Q: The target is an ESAT-6-like protein from Bacillus: MTEIKIRPEDLERISNNFNNAAAEAQSQVNRLEGDIKSLDGQWAGSTQAKFRGEFENSKQKMQQYIPILEGISRDLKRIAEKFRSTDNTY

The starting antibody Fv, numbered sequentially along each chain (H: heavy, L: light, target unprefixed), is: VH: QVQLQQWGAGLLKPSETLSLTCAVYGGSGGFYSVSWIRQPPGKGLEWIGEISLLGVTTYNPSLKSRVTISVDTSKNQFSLKLSSVTAADTAVYYCARFVFYLRKYYIDNWGQGTLVTVSS VL: DVVMTQSPLSLPVTPGEPASISCRSSQSLLDDYGYNRLDWYLQKPGQSPQLLIYLASNRASGVPDRFSGSGSGTDFTLKISRVEAEDVGVYYCMQIVQLLFTFGQGTKVEIK

The predicted pose of the binder on its target:
């Protein structure tokens, strides 16, 4: 038998924190991408091409990380729902 | 390019256990879940349940007592077991991948489907 | 459970003409973040379903712009501006706002 000590509301709060962290991370990526795009037409050459390539690589890695935060958030909500239903549904 | 391939026995007798496996190829290192969905011949789609990469499961209440979904993360393989089958369980069974992006959730890929026939 | 109701269930079409499919839900599909969690799928004959539209109005990658989705809350519409022969199949709406995830009955689109 499992006796639940943690409240579903606590799991939901932590879930929201993960979701918000994902949104904040994406907002930062968007802001930095805008900053980089403001340099369009400012310079050209191998240095500029390399810089854009490194930025795109970093953005791609960050965009892979963000779904992990959202997935954890979703799983925490599912666990909270199970506790509310005493594990007899979903 | 993400691909889902599924396999398992397609012909069962009543009371046997349906057992299907779905492998996810070409997936990123990101996060996703896999759903199992079935379609009886000539009918619509019914969601059976899902499992995340962390092993968190959710089942359709009408099937919960008979269904088990599991994951082997080392192989990216997802299994469906449905016990005590009857003719009503005859359907094409699909696995499908749910992806997450900026509060956007959707199925981006389906397996090829496996027809499971339960003899009467 | 959230009940999804599609109309029509059968839609014979003439190539080149528009088509419209309605999907209604028994409960609002608007989530806490303001998204309408309604997706559209096409199941071509002999194939698995494929995603057309997610979040009511966003086309999935590779989906032609003749497909569009609209609607909010409980009433949603999929439109095909000019039907082509390759568009035949069964169209399903699906809600993912709450468990149990549920589908509409399907709309069979075929060339007349």
């Amino acid at each position: 038998m499992t006796e639940i000590k943690i409240r579903p509301e606590d799991l939901e709060r932590i879930s929201n924190n993960f979701n918000n962290a994902a949104a904040e991370a994406q907002s930062q990526v968007n802001r930095l991408e805008g900053d980089i795009k403001s340099l369009d037409g400012q310079w050209a050459g191998s240095t500029q091409a390399k810089f854009r390539g490194e930025f795109e690589n970093s953005k791609q890695k960050m965009q892979q990380y963000i779904p992990i935060l959202e997935g954890i958030s979703r799983d925490l909500k599912r666990i909270a729902e199970k506790f509310r239903s005493t594990d007899n549904t979903y | 390019q993400v691909q889902l391939q599924q396999w398992g026995a397609g012909l069962l007798k009543p009371s046997e256990t349906l057992s299907l496996t779905c492998a996810v190829y070409g997936g990123s290192g990101g996060f996703y879940s896999v759903s199992w969905i079935r379609q009886p011949p000539g009918k619509g789609l019914e969601w059976i349940g899902e499992i995340s990469l962390l092993g968190v499961t959710t089942y359709n209440p009408s099937l919960k007592s008979r269904v088990t979904i599991s994951v082997d993360t080392s192989k990216n393989q997802f299994s469906l077991k449905l016990s005590s089958v009857t003719a009503a369980d005859t359907a094409v069974y699909y696995c499908a991948r749910f992806v997450f992006y900026l509060r956007k959730y959707y199925i981006d890929n389906w397996g090829q489907g496996t027809l499971v026939t339960v003899s009467s | 459970d959230v009940v999804m109701t599609q109309s029509p269930l059968s839609l014979p079409v003439t190539p080149g003409e528009p088509a419209s499919i309605s999907c209604r839900s028994s409960q609002s599909l608007l989530d806490d973040y303001g998204y309408n969690r309604l997706d559209w799928y096409l199941q071509k004959p002999g194939q698995s379903p494929q995603l057309l539209i997610y979040l009511a109005s966003n086309r999935a990658s590779g989906v032609p712009d003749r497909f569009s989705g609209s609607g909010s809350g409980t009433d949603f519409t999929l439109k095909i501006s000019r039907v082509e022969a390759e568009d035949v199949g069964v169209y399903y709406c699906m809600q993912i706002v709450q468990l149990l995830f549920t589908f509409g009955q399907g709309t069979k689109v075929e060339i007349k």

A: All structures and outcomes here are computed predictions, untested by experiment.

Q: The first trial changes H:threonine 58 to serine, H:arginine 103 to glutamine and L:tyrosine 33 to lysine. H:Thr58 packs against Tyr90, H:Arg103 makes a backbone hydrogen bond with Glu70, and L:Tyr33 hydrogen-bonds to Asn19. What affinity change is expected?

A: A predicted increase, making this the reference, the design to build on and compare against. H:Gln103 keeps the backbone bond and adds a hydrogen bond to Asn19, while H:Ser58 and L:Lys33 only graze the target. The glutamine may take over at Asn19, but no mutation is isolated.

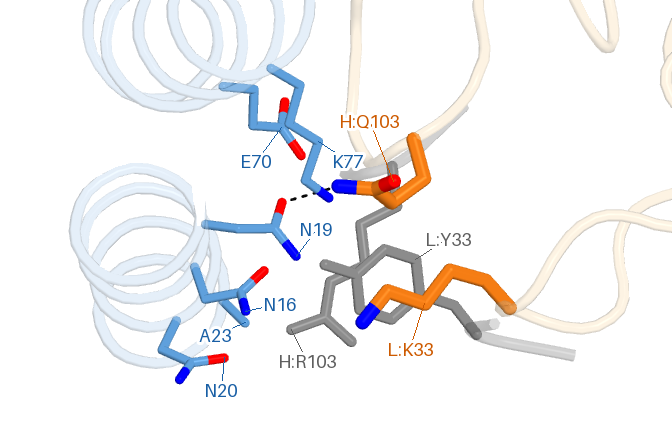
H:Arginine 103 to glutamine and L:tyrosine 33 to lysine near Asn19 and Glu70, with old side chains gray, new ones orange and target residues blue. Each close-up shows one of several predicted models, with close polar atoms joined by dashes; the text goes by what most predictions agree on, which may be fewer bonds.

Q: Next come H:phenylalanine 31 to glutamine in CDR-H1 and H:valine 56 to isoleucine in CDR-H2. H:Phe31 rests on Gly71, and H:Val56 on Asp75 and Ile79. What do they do to affinity?

A: They sharply reduce it in the model. H:Gln31 lies against Pro67 and Ile68, and H:Ile56 keeps the valine's partners. H:Gln103 loses its backbone bond to Glu70, which may contribute.

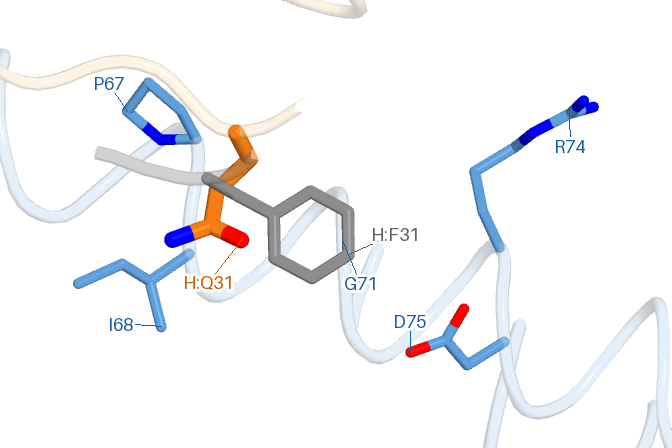
H:Phenylalanine 31 to glutamine, with Pro67, Ile68 and Gly71.

Q: In CDR-H3, H:Phe100 covers Glu70, Gly71 and Arg74, while H:Ile107 has no lasting contact. Could H:phenylalanine 100 to histidine with H:isoleucine 107 to methionine boost binding?

A: No, predicted binding falls. H:His100 packs only on Arg74, H:Met107 stays uninvolved, and H:Gln103 loses Asn19. The more polar ring probably covers this stretch of helix less well.

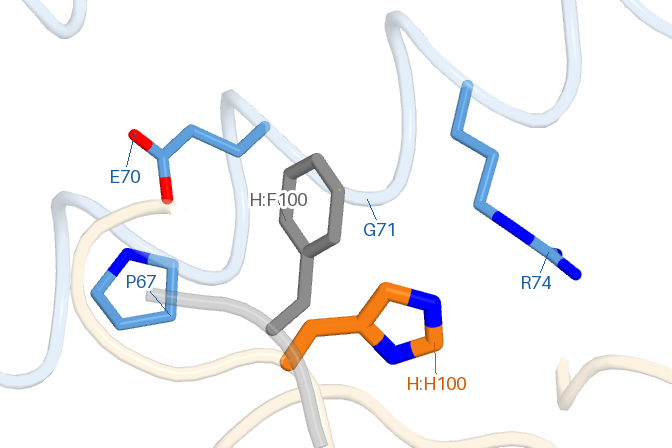
H:Phenylalanine 100 to histidine, with Glu70, Gly71 and Arg74.

Q: H:Ser33 grazes Arg74, and H:Tyr59 grazes Thr89 and Tyr90. What consequence do H:serine 33 to arginine and H:tyrosine 59 to phenylalanine have?

A: Modelled binding becomes much weaker. H:Phe59 remains peripheral. H:Arg33 forms a salt bridge with Asp75 but brings positive charge close to Arg78, and the bridge from H:Glu50 to Arg74 disappears, as does H:Gln103's backbone bond. Repulsion and crowding plausibly outweigh the new pairing.

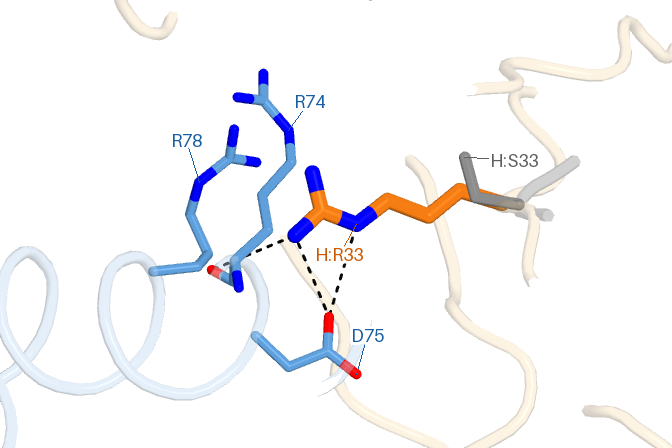
H:Serine 33 to arginine, with Arg74, Asp75 and Arg78.

Q: How would binding shift with H:serine 33 to tyrosine, H:phenylalanine 100 to arginine and H:tyrosine 105 to aspartate? All three old residues meet Arg74, though only H:Phe100 packs against it.

A: It is predicted to weaken. H:Tyr33 hydrogen-bonds to Asp75, H:Asp105 makes no lasting contact, and H:Arg100 sits beside Arg74, forming a backbone bond but probably repelling its charge. H:Glu50 loses Arg74, and H:Gln103 loses Asn19 and Glu70.

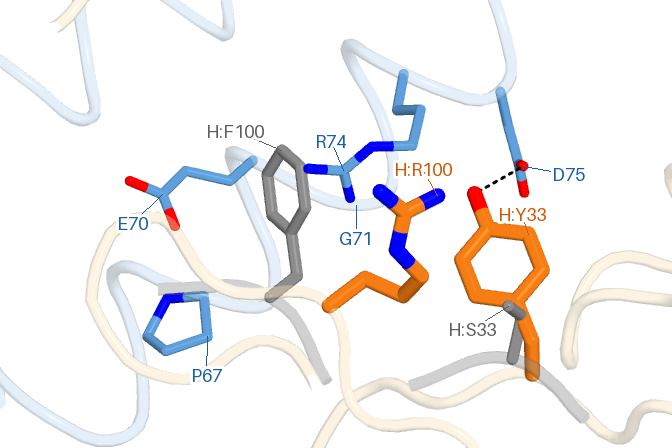
H:Phenylalanine 100 to arginine and H:serine 33 to tyrosine, with Arg74 and Asp75.

Q: H:Thr57 has a backbone bond with Lys82, and H:Gln103 links Asn19 and Glu70. What change is expected from H:threonine 57 to serine with H:glutamine 103 to arginine?

A: None to speak of in predicted affinity, so the reference stays. H:Ser57 preserves the backbone bond. H:Arg103 bonds to Asn19 and forms a salt bridge with Glu70, but H:Leu102 loses its backbone bond there, perhaps offsetting the gain.

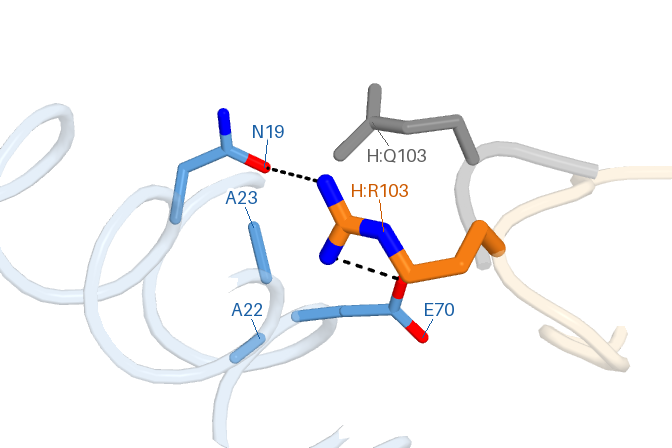
H:Glutamine 103 to arginine, with Asn19, Ala23 and Glu70.

Q: What do H:glycine 30 to leucine, H:serine 33 to leucine and H:glutamine 103 to methionine do to affinity? H:Gly30 brushes Gln64 and Ile68, H:Ser33 brushes Arg74, and H:Gln103 bonds to Asn19 and Glu70.

A: They reduce it, by prediction. Neither leucine finds real packing. H:Met103 lies against Ala22, Ala23 and Glu70 but gives up the Asn19 bond. H:Glu50 also loses Arg78, and H:Leu102 its Glu70 bond, so the added nonpolar contact seems a poor trade.

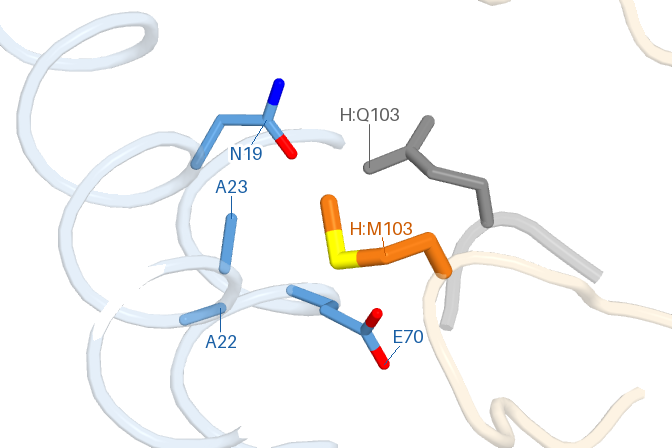
H:Glutamine 103 to methionine, with Asn19, Ala22, Ala23 and Glu70.

Q: H:Glu50 forms salt bridges with Arg74 and Arg78, H:Thr57 bonds to Lys82, and H:Gln103 to Asn19 and Glu70. Could H:glutamate 50 to tryptophan, H:threonine 57 to alanine and H:glutamine 103 to asparagine boost binding?

A: No, predicted binding drops steeply, and no reliable placement emerges from which to read contacts. Replacing the arginines' acidic partner with a bulky ring is a plausible but unproven cause.

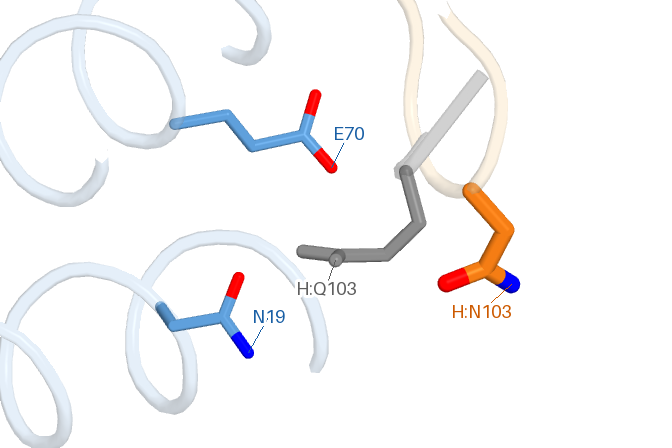
H:Glutamine 103 to asparagine, overlaid on the reference's pose, with Asn19 and Glu70.

Q: What follows from H:threonine 57 to serine with H:phenylalanine 100 to isoleucine? The threonine has its Lys82 backbone bond, and the ring covers Glu70, Gly71 and Arg74.

A: Computed binding becomes stronger, and both mutations enter the reference. H:Ser57 keeps its bond, and H:Ile100 packs on Glu70 and Arg74. Packing also appears between H:Phe31 and Asp75, H:Leu54 and Ile72, and H:Tyr101 and Pro67. A smaller nonpolar side chain may let the loops settle closer, though its effect isn't isolated.

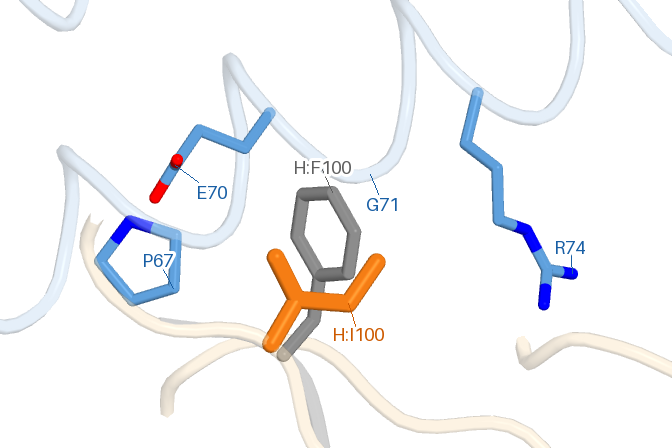
H:Phenylalanine 100 to isoleucine, with Glu70, Gly71 and Arg74.

Q: How would binding shift with H:glutamine 103 to leucine, L:lysine 33 to asparagine and L:leucine 100 to glutamate? H:Gln103 bonds to Asn19 and Glu70, L:Lys33 skims Asn19, and L:Leu100 skims Tyr90.

A: It is expected to weaken greatly. H:Leu103 keeps only the backbone bond, L:Asn33 remains marginal, and L:Glu100 has no lasting partner. H:Phe31 loses Asp75 and H:Leu54 loses Ile72. As with methionine, a nonpolar residue at H:103 leaves Asn19 without its bond, which may matter.

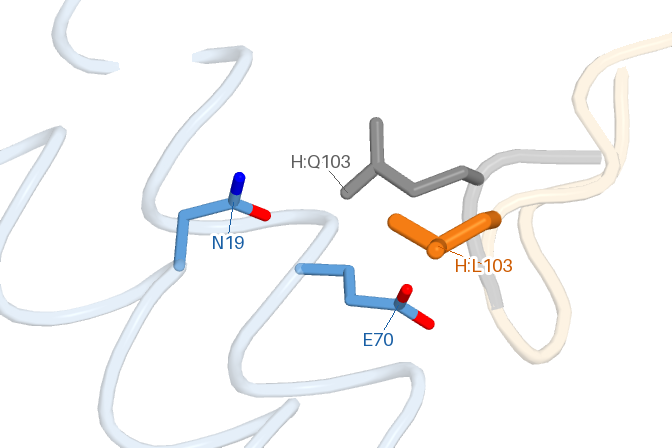
H:Glutamine 103 to leucine, with Asn19 and Glu70.

Q: H:Phe31 now packs on Pro67, Gly71 and Asp75, and H:Leu54 on Ile72. What change is expected from H:phenylalanine 31 to glutamine with H:leucine 54 to serine?

A: A decrease in predicted affinity. H:Gln31 lies on Pro67 and Ile68, while H:Ser54 hydrogen-bonds to Asp75. Removing both hydrophobic side chains may cost more than that bond repays.

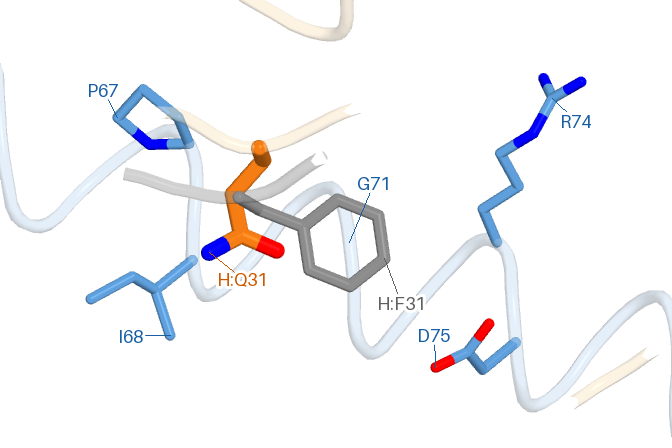
H:Phenylalanine 31 to glutamine, with Pro67, Ile68, Gly71 and Asp75.

Q: What do H:phenylalanine 31 to glutamine, H:valine 56 to isoleucine and L:leucine 100 to glutamate do together? H:Phe31 has those same partners, H:Val56 packs on Asp75 and Ile79, and L:Leu100 skims Tyr90.

A: They raise predicted affinity and are carried into the reference. The binder repositions: H:Gln31 meets Pro67 and Ile68, H:Ile56 and H:Ser58 gain Arg78, H:Ser57 adds a bond to Lys82, and framework H:Lys64 bonds to Ser85. L:Glu100 has no lasting contact, H:Glu50 releases Arg74, and H:Leu54 leaves Ile72. Each mutation appeared in an earlier losing trial, so the benefit probably depends on this combination and background.

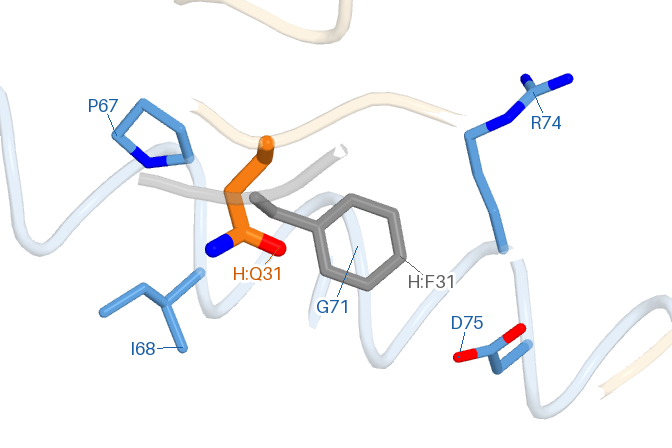
H:Phenylalanine 31 to glutamine, with Pro67, Ile68 and Gly71.

Q: In this pose, H:Tyr105 hydrogen-bonds to Asn19 and Glu70, L:Lys33 to Asn19 and Asn20, and L:Leu99 packs on Lys77, Arg78 and Glu81. Could H:tyrosine 105 to glycine, L:lysine 33 to arginine and L:leucine 99 to isoleucine boost binding?

A: No, modelled binding is far weaker. H:Gly105 loses contact, L:Arg33 only brushes Asn19, and L:Ile99 moves to Arg74 and Arg78. H:Lys64 also loses Ser85. Dismantling the polar network around Asn19 is a likely contributor.

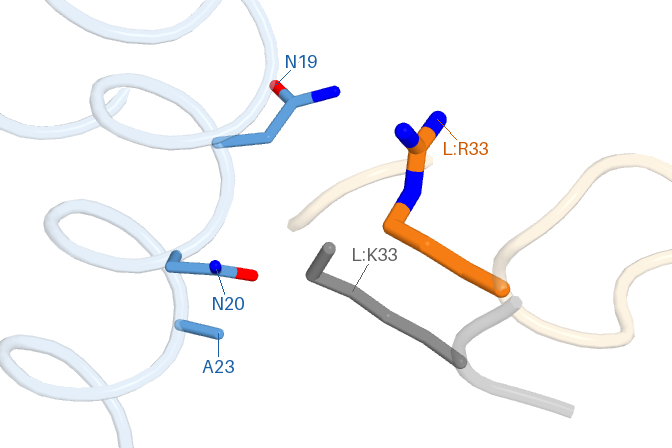
L:Lysine 33 to arginine, with Asn19, Asn20 and Ala23.

Q: H:Leu54 now just grazes Asp75. H:Leu102 nestles among Gln26, Gln63, Ile66 and Pro67, with a backbone bond to Glu70. What consequence do H:leucine 54 to serine and H:leucine 102 to glutamate have?

A: Predicted binding becomes much weaker. H:Ser54 stays marginal, H:Glu102 retains only Gln26, and H:Tyr101 leaves Pro67. A carboxylate probably suits neither this partly hydrophobic patch nor the nearby Glu70.

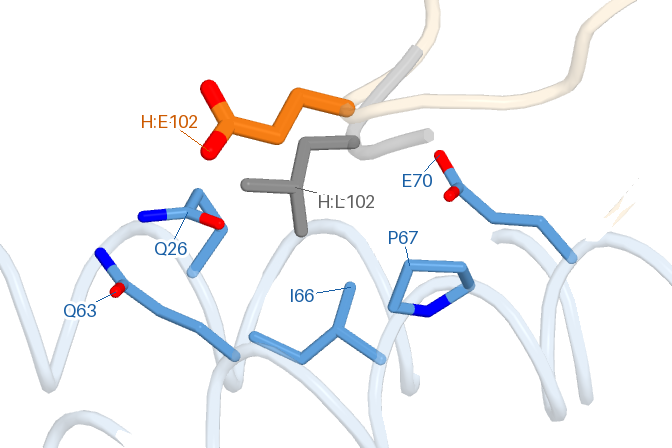
H:Leucine 102 to glutamate, with Gln26, Ile66, Pro67 and Glu70.

Q: In CDR-H2, H:Ser52 hydrogen-bonds to Asp75, H:Leu54 grazes it, and H:Ser58 packs on Arg78. How would binding shift with H:serine 52 to isoleucine, H:leucine 54 to phenylalanine and H:serine 58 to glycine?

A: The model has it weakening severely. H:Ile52 and H:Phe54 press against Asp75, H:Gly58 hardly reaches Arg78, and H:Gln31 leaves Pro67 and Ile68. Covering a carboxylate while removing its hydrogen-bond partner is probably costly, even though H:Glu50 regains Arg74.

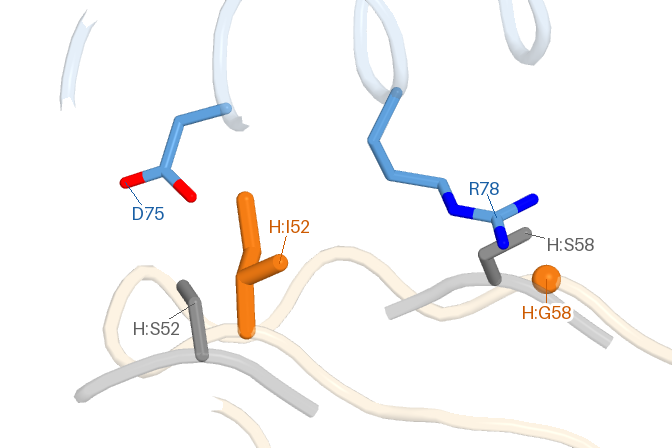
H:Serine 52 to isoleucine and H:serine 58 to glycine, with Asp75 and Arg78.

Q: What change is expected from H:serine 33 to tyrosine, L:lysine 33 to methionine and L:leucine 99 to glutamine? H:Ser33 skims Arg78, L:Lys33 bonds to Asn19 and Asn20, and L:Leu99 lies along Lys77, Arg78 and Glu81.

A: A large predicted decrease. H:Tyr33 bonds to Gly71's backbone and Asp75, while H:Ser52 loses Asp75. L:Met33 merely packs on Asn19, and L:Gln99 leaves Lys77, although it makes a backbone bond with Arg78. The new bonds apparently cannot replace what is lost.

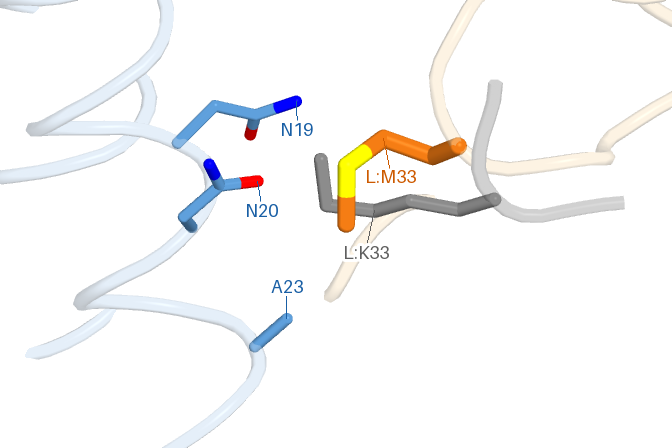
L:Lysine 33 to methionine, with Asn19, Asn20 and Ala23.

Q: What do H:serine 57 to lysine, H:leucine 102 to tyrosine and H:tyrosine 105 to leucine do to affinity? H:Ser57 bonds to Lys82, H:Leu102 fills the patch by Ile66, and H:Tyr105 links Asn19 and Glu70.

A: They greatly reduce it in the prediction. H:Tyr102 keeps most of the leucine's contacts, but H:Lys57 loses Lys82, possibly through repulsion. H:Leu105 trades its hydrogen bonds for packing on Arg74, and L:Lys33 loses its Asn19 bond. Those polar losses are the likelier explanation.

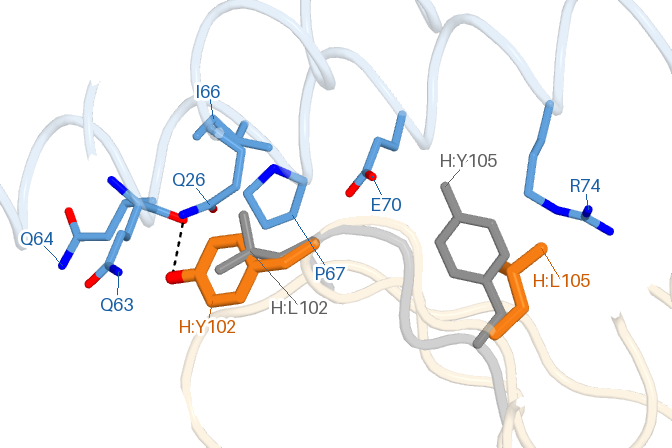
H:Leucine 102 to tyrosine and H:tyrosine 105 to leucine, with Gln63, Ile66, Glu70 and Arg74.

Q: Which design is best overall?

A: The current reference, carrying H:Gln31, H:Ile56, H:Ser57, H:Ser58, H:Ile100, H:Gln103, L:Lys33 and L:Glu100. It is predicted to bind far better than the start, with moderate confidence in the interface. Its sequence is: VH: QVQLQQWGAGLLKPSETLSLTCAVYGGSGGQYSVSWIRQPPGKGLEWIGEISLLGISSYNPSLKSRVTISVDTSKNQFSLKLSSVTAADTAVYYCARFVIYLQKYYIDNWGQGTLVTVSS VL: DVVMTQSPLSLPVTPGEPASISCRSSQSLLDDKGYNRLDWYLQKPGQSPQLLIYLASNRASGVPDRFSGSGSGTDFTLKISRVEAEDVGVYYCMQIVQLEFTFGQGTKVEIK

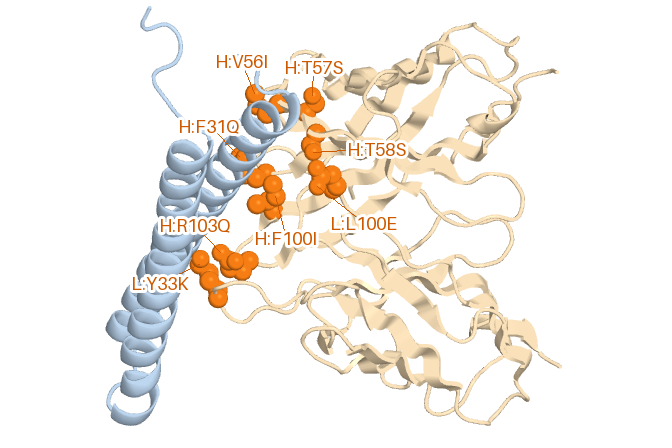
The final complex, with the target pale blue, the binder pale orange and side chains that differ from the start as orange spheres.

Q: What does this target want from a binder?

A: Every trial combines mutations, so individual preferences are inferences. The predictions favor hydrogen-bonding side chains around Asn19, Asn20 and Glu70: glutamine or arginine at H:103, tyrosine at H:105 and lysine at L:33. They favor nonpolar packing from H:Leu102 by Ile66 and Pro67, H:Ile100 over Glu70 and Arg74, H:Ile56 by Ile79, and L:Leu99 along Lys77, Arg78 and Glu81. They also favor an acid at H:50 for Arg78, with small hydroxyl side chains at H:52 for Asp75 and H:57 for Lys82.

They disfavor bulk at H:33, added positive charge beside Arg74, Arg78 or Lys82, an acid at H:102, and nonpolar replacements for the partners of Asn19 and Asp75.